Designing a minibinder against a PaaX family regulator domain

The target is the PaaX family transcriptional regulator C-terminal domain-containing protein from Micrococcaceae.

Target sequence: MRPKVAQWWDLTALDEQFGDFLSLYGGAVQQWSALVGENPGDALAASTPELRREAFRYYIPMLTLWRRFPYRDPSLPLEYLPEGWKGPAARNAFLSTHRLIAPLAAAHAHELIHSGARLAAP

Starting binder sequence: SSFENLLTPEGLEELHEILYDGEENGNADEVLEEIEEMSKEEGENFSKVAREIVRIIAETYEELRKALQ

Predicted starting complex, target first:
């Protein structure tokens, strides 16, 4: 049974937004794993300053688009969702990429914040 | 200091949320001024990171706006 017409329009628009996210980030974890491997701790430990900067510049736009979702769980059984519902795929793409590169991005921010203070100390 | 926690992945997410909310509400300049006031001991480098994040948020909106045309 389909939901009411207004609710269906809202779900269709949301699923298009999931599709847009997937077009940008659906392959992100595979691309980053090819650069840094699959283990975030090892990736961070082996990273260069340039790689951490690139992770930061990749991560912030991805997180920005993820925050634009008005909601990510419509609280309906799967049989009531639009055909080919992309919510789970988009969430998996975000979470897997986030887990891998957020430490790199944070390390870049940390280095920028503290670089001036450390130069003054020694 | 409360800003030391902003140097972890979780802290970066929190900073992004504050700046994202500021940009969405048209208040990014006020939020940046508050951050500058609160971060005087960490110096201007913290403010520069916050400004870079706001700039990236704004650039992301431009790309999204093109996609919605």
């Amino acid at each position: 049974m389909r939901p009411k017409v207004a609710q269906w329009w809202d779900l269709t628009a949301l699923d298009e937004q999931f599709g847009d996210f997937l077009s940008l980030y659906g392959g992100a974890v595979q691309q980053w794993s090819a650069l840094v491997g699959e283990n975030p701790g090892d990736a961070l430990a082996a990273s260069t300053p340039e790689l951490r900067r690139e992770a930061f510049r990749y991560y912030i736009p991805m997180l920005t688009l993820w925050r634009r979702f008005p909601y990510r769980d419509p609280s309906l059984p799967l049989e009531y969702l639009p055909e080919g519902w992309k919510g789970p795929a988009a969430r998996n793409a975000f979470l897997s990429t986030h887990r891998l590169i957020a430490p790199l991005a944070a390390a870049h921010a940390h280095e920028l914040i503290h670089s001036g203070a450390r130069l003054a100390a020694p | 200091s409360s800003f030391e926690n902003l140097l972890t992945p979780e802290g970066l997410e929190e900073l992004h949320e504050i700046l994202y909310d500021g940009e969405e509400n048209g208040n990014a300049d006020e939020v940046l001024e508050e951050i500058e006031e609160m971060s005087k001991e960490e110096g201007e480098n913290f403010s520069k990171v916050a400004r870079e994040i706001v700039r990236i948020i704004a650039e992301t909106y431009e790309e999204l706006r093109k996609a919605l045309q």

All structures and outcomes below are a model's predictions, plausible but untested by experiment.

Round 1. Y61M/A67R raised predicted affinity over the starting design, and both changes were kept. In helix 3, the binder's Y61 had lain against target R68, whereas the slimmer methionine only grazed target T64. The binder's A67 had no stable contact, and the much longer arginine just reached target S23 and L24. Such light contacts did not explain the gain, and neither change could be credited alone.

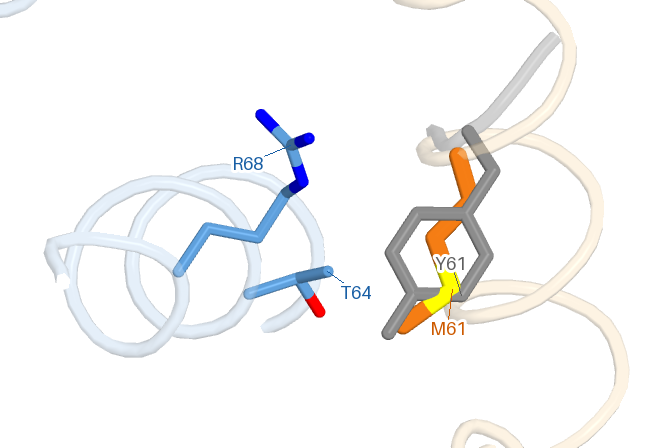
Y61M beside target T64 and R68, with the old side chain gray, the new one orange and target residues blue. Throughout, dashed lines are the polar contacts of just the one model drawn; the description keeps to bonds found in a majority of the models.

Round 2. With H16Q/I53V, predicted affinity fell far below that of the best design so far. The binder's H16, in helix 1, had packed against target I60, L63, T64 and R67 and hydrogen bonded to the last two. Glutamine preserved the hydrogen bonds but lost the packing on I60 and R67. In helix 3, valine still met target F56 and I60, though with one carbon fewer than isoleucine. Looser packing around target I60 may have been the cost.

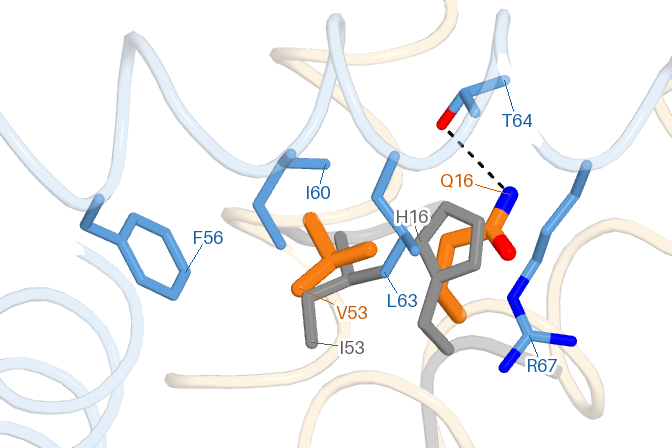
H16Q/I53V with target F56, I60, L63, T64 and R67.

Round 3. I56W/M61E was strongly disfavored by the calculation. The binder's I56 had rested on target I60 and P61, and its M61 had brushed target T64. The variant could not be placed reliably, leaving its contacts unknown. Tryptophan may have been too bulky for that nonpolar spot, or glutamate too costly to shield from water at the interface.

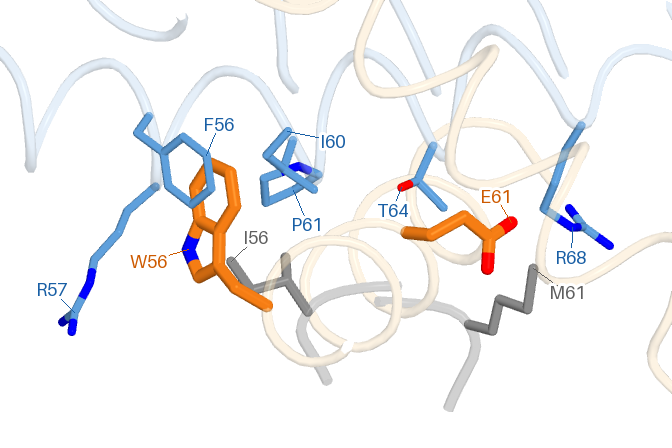
I56W/M61E laid onto the earlier design's pose, with target F56, R57, I60, P61, T64 and R68.

Round 4. E13R/E17R gave a much lower predicted affinity. Both glutamates of binder helix 1 had engaged target R67, E13 through a backbone hydrogen bond and E17 through packing. No trustworthy pose emerged for the variant. Turning two negative charges positive beside a target arginine would be expected to cause repulsion, a likely reason for the loss.

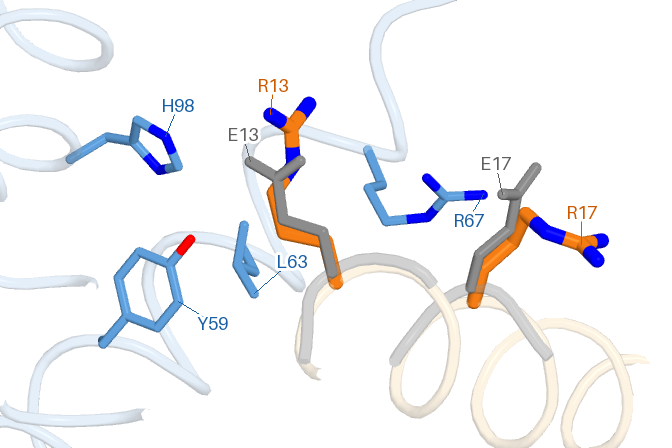
E13R/E17R with target Y59, L63, R67 and H98.

Round 5. L7Q/F46K/K48R left predicted affinity about the same and was not adopted. At binder loop position 7, glutamine stayed on target H110 but released target I113, which the binder's L6 picked up. In helix 3, lysine lay against target I113 as phenylalanine had, probably using its hydrocarbon stem, and position 48 had no lasting contact either way. This edge of the interface seemed tolerant of long polar side chains.

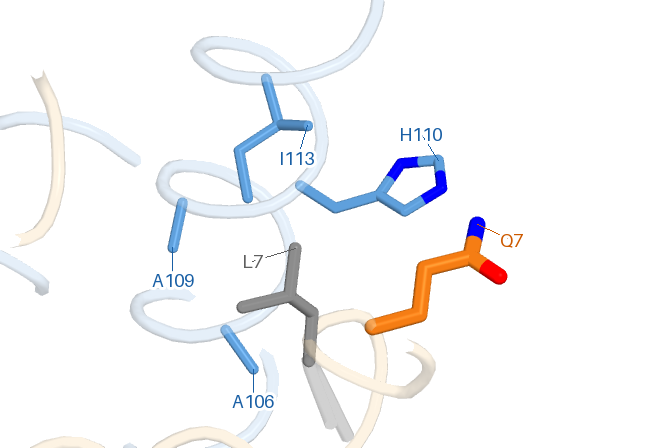
L7Q with target A106, A109, H110 and I113.

Round 6. The calculation disfavored L7M/T8M/H16I. In the binder's loop, M7 retained only target H110, and M8 skimmed target A106 as threonine had. Isoleucine at binder position 16 packed on target Y59, I60 and L63, but its nonpolar side chain could not replace histidine's hydrogen bonds to target T64 and R67. The backbone bond between binder E13 and target R67 vanished too. Losing these polar links was a plausible cause, though it was not isolated.

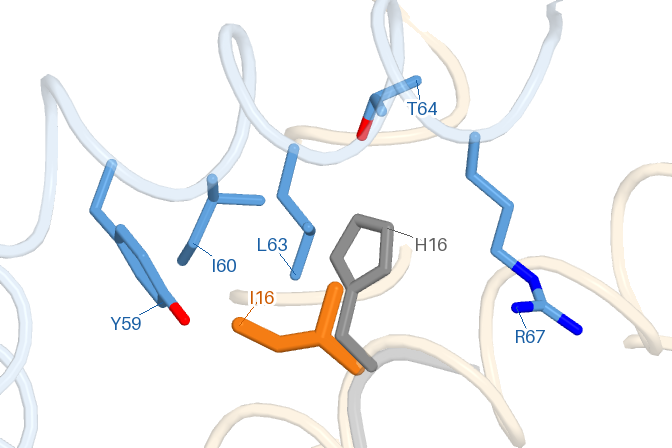
H16I with target Y59, I60, L63, T64 and R67.

Round 7. For E13Q/I56F/I57L, predicted affinity was far lower, and the model found no dependable binding arrangement. The changes removed a binder charge near target R67 and reshaped the helix 3 residues that had covered target I60, P61 and T64. As in round 3, an aromatic ring at binder position 56 accompanied a large loss, suggesting limited room, although the other changes could have been responsible.

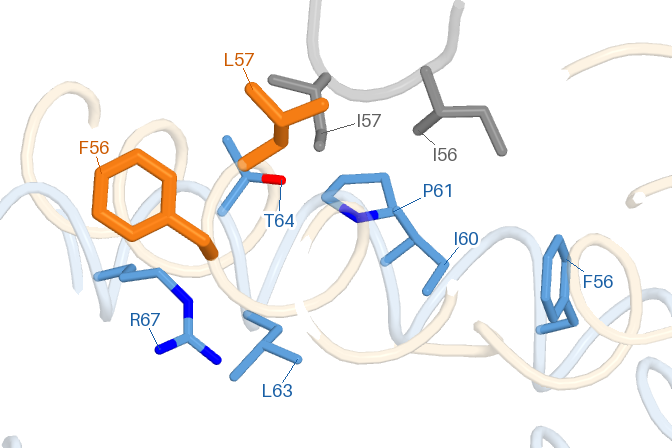
I56F/I57L laid onto the earlier design's pose, with target F56, I60, P61, L63, T64 and R67.

Round 8. V49Y/I53Y lowered predicted affinity. In helix 3, the binder's Y49 kept target I113 but traded L112 for F56 and A109, while its Y53 kept target I60 and lost F56. Binder H16 also came away from target I60. New hydrogen bonds from binder E4 to target H110 and H114 evidently did not compensate. The large rings probably disturbed a nonpolar patch that compact, branched side chains had fitted better.

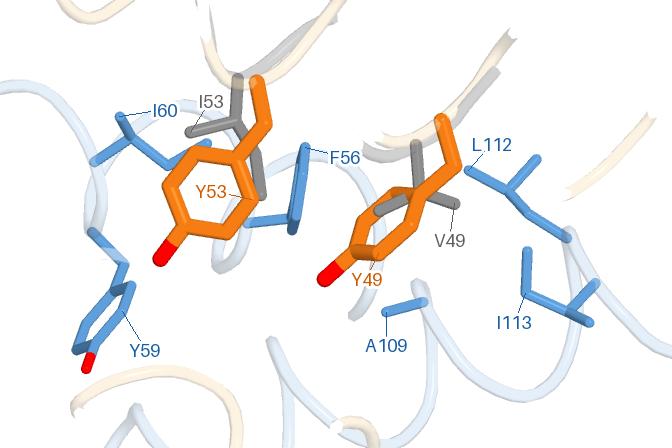
V49Y/I53Y with target F56, Y59, I60, A109, L112 and I113.

Round 9. The calculation weighed heavily against L12R/E13W/L68F, and left the variant's position uncertain. The binder's L12, in helix 1, had sat among target Y59, A105 and A106, a largely nonpolar setting where arginine's charge would be hard to accommodate. Tryptophan also removed the acidic E13 near target R67, while binder L68 had made only glancing contact with target D20. Burying a charge was a likely problem, but an unproven one.

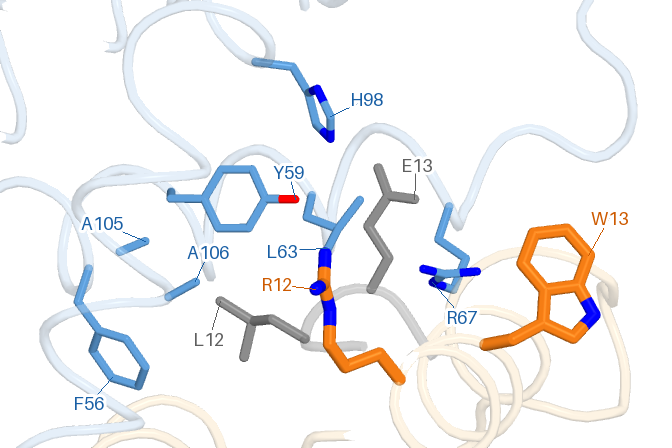
L12R/E13W laid onto the earlier design's pose, with target F56, Y59, L63, R67, H98, A105 and A106.

Round 10. L7S/E42Q had a higher predicted affinity and became the best design so far. The small serine in the binder's loop kept target H110 and gave up target I113. That isoleucine was now met by binder L6 and by Q42 in helix 2, where glutamate had made no steady contact. Removing the charge may have eased the approach to this nonpolar residue. The shift to L6 had also occurred in round 5 without benefit, so it was probably not sufficient.

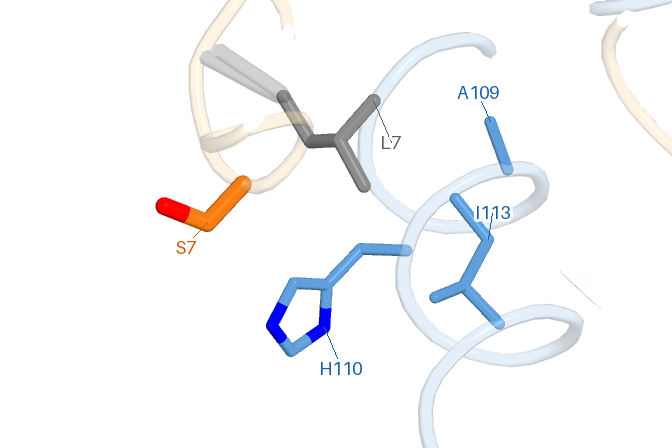
L7S with target A109, H110 and I113.

Round 11. Predicted affinity dropped with P9N/H16V. At binder position 9, asparagine lay on target A102 and P103 as proline had. The short valine at position 16 reached only target L63, forfeiting histidine's other packing and its hydrogen bonds, and binder I53 lost target I60. Binder E17 and D21 gained salt bridges to target R67, apparently without making up the difference. Together with rounds 2 and 6, this suggested that histidine was useful for combining packing with hydrogen bonding.

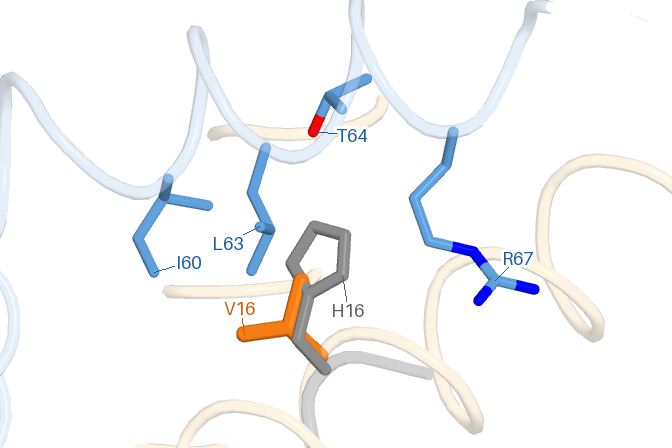
H16V with target I60, L63, T64 and R67.

Round 12. E17F/Q42S was neither favored nor disfavored by the calculation, and was set aside. The binder's F17 lay against target R67 as glutamate had, an arrangement that suits an aromatic ring. Serine at position 42 lost target I113, while binder N45 gained a backbone hydrogen bond to it and binder K48 met target L112. Neither the charge at position 17 nor the contact from Q42 appeared essential.

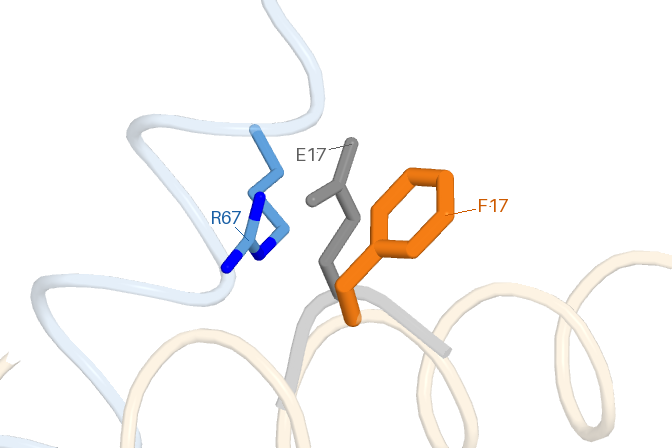
E17F with target R67.

Round 13. E17D/V49D/R67F sharply lowered predicted affinity, and no credible pose was obtained. In the best design so far, the binder's V49 had packed on target L112 and I113, and the binder's R67 had come to form a salt bridge with target D20. Aspartate put a charge at the nonpolar contact, and phenylalanine could not make the bridge. Either seemed a likelier cause than shortening binder E17 beside target R67.

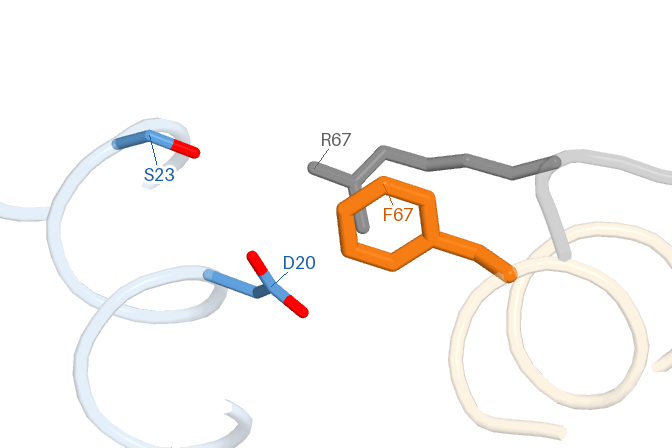
Binder change R67F with target D20 and S23.

Round 14. L12Y/F46Y was disfavored by a wide margin in the calculation. The binder's Y12 retained leucine's contacts with target F56, Y59, I60, A105 and A106 and added A109, while its Y46 stayed on target I113. However, binder H16 lost target I60 and binder T60 lost target L65. The contacts did not account for so large a fall, although the bigger ring at position 12 may have crowded the site or buried its hydroxyl.

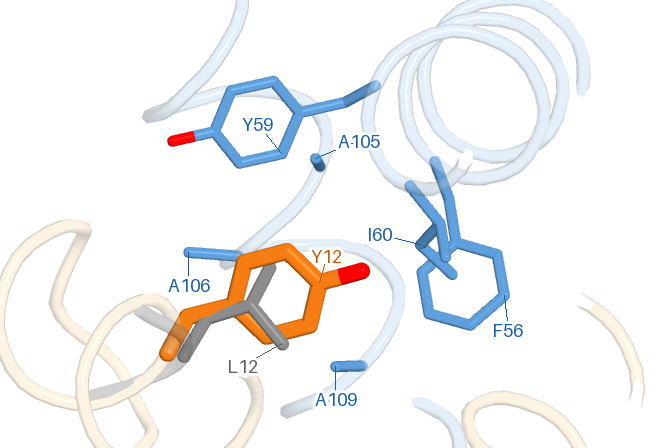
L12Y with target F56, Y59, I60, A105, A106 and A109.

Round 15. After Q42R/I57V, predicted affinity was essentially unchanged, and the best design so far stood. Arginine at binder position 42 no longer touched target I113, again suggesting that this contact was dispensable. In helix 3, the binder's V57 rested on target T64 as isoleucine had, so a slightly smaller branched side chain seemed adequate there.

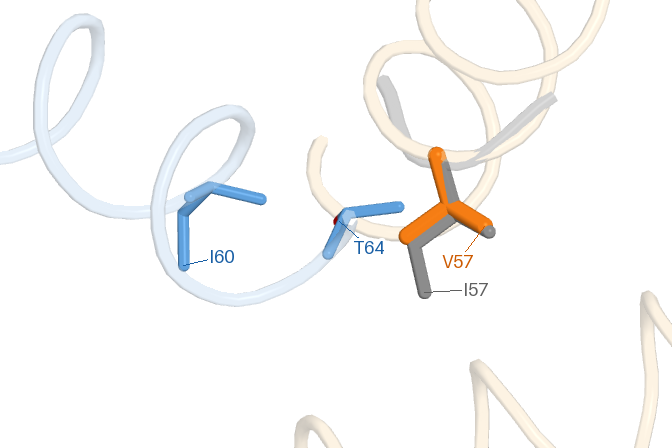
I57V with target I60 and T64.

Round 16. L6F/L12K brought a steep fall in predicted affinity, with no reliable placement on the target. The binder's L6 had packed against target A109 and I113, where phenylalanine may have been too large. Lysine put a charge into the nonpolar site that binder L12 had filled. Arginine, tyrosine and lysine at position 12 had all accompanied large losses, consistent with a need for a medium-sized aliphatic residue, though none was tried alone.

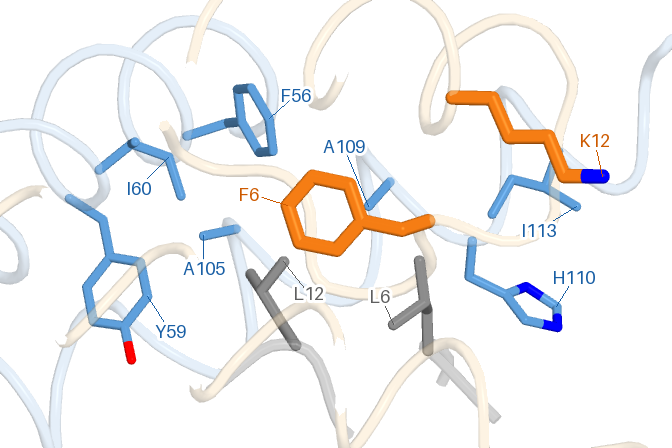
L12K/L6F laid onto the earlier design's pose, with target F56, Y59, I60, A105, A109, H110 and I113.

Round 17. E36D/E44K/A58K was favored by the calculation, and all three changes were carried forward. Binder positions 36 and 58 made no persistent target contact before or after. In the loop preceding helix 3, the binder's K44 packed on target I113, which glutamate had not. Binder N45 gained a backbone hydrogen bond to target I113, binder V49 reached target A109, and binder M61 met target R68. The loop may have seated better, but the gain belonged to the three changes together.

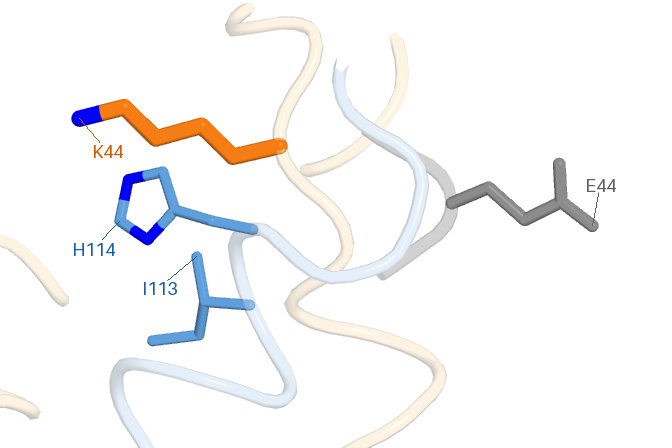
E44K with target I113 and H114, the old binder laid onto the new pose.

The design from round 17 was the best overall, with a confidently modelled interface and a predicted affinity far higher than at the start. It carried L7S/E36D/E42Q/E44K/A58K/Y61M/A67R.

Final binder sequence: SSFENLSTPEGLEELHEILYDGEENGNADEVLEEIDEMSKEQGKNFSKVAREIVRIIKETMEELRKRLQ

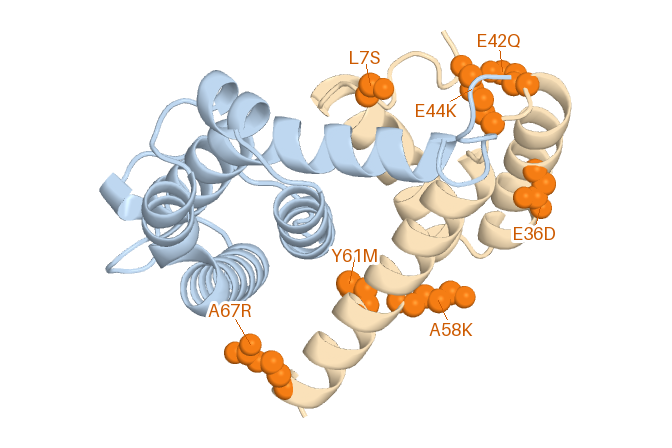
The whole final complex, with the target pale blue, the binder pale orange and side chains that differ from the start as orange spheres.

Against this target, the predictions favor an aliphatic core on binder helices 1 and 3. That means leucine at position 12 against target F56, Y59, I60, A105 and A106, valine at 49 against target A109, L112 and I113, and isoleucines at 53 and 56 over target F56, I60 and P61. They also favor histidine at binder position 16, packing beside target I60 and L63 while hydrogen bonding to target T64 and R67.

The edges appeared more forgiving. The predictions favor a design with serine at binder position 7 and with L6, K44 and N45 gathered around target I113, and they tolerated valine at 57 and phenylalanine at 17. Because changes always came in groups, these preferences are inferences. The features to avoid, as modelled, are aromatic rings at binder positions 12, 49, 53 and 56, charges at 12 or 49, replacement of H16, and arginines at 13 and 17 facing the target's R67.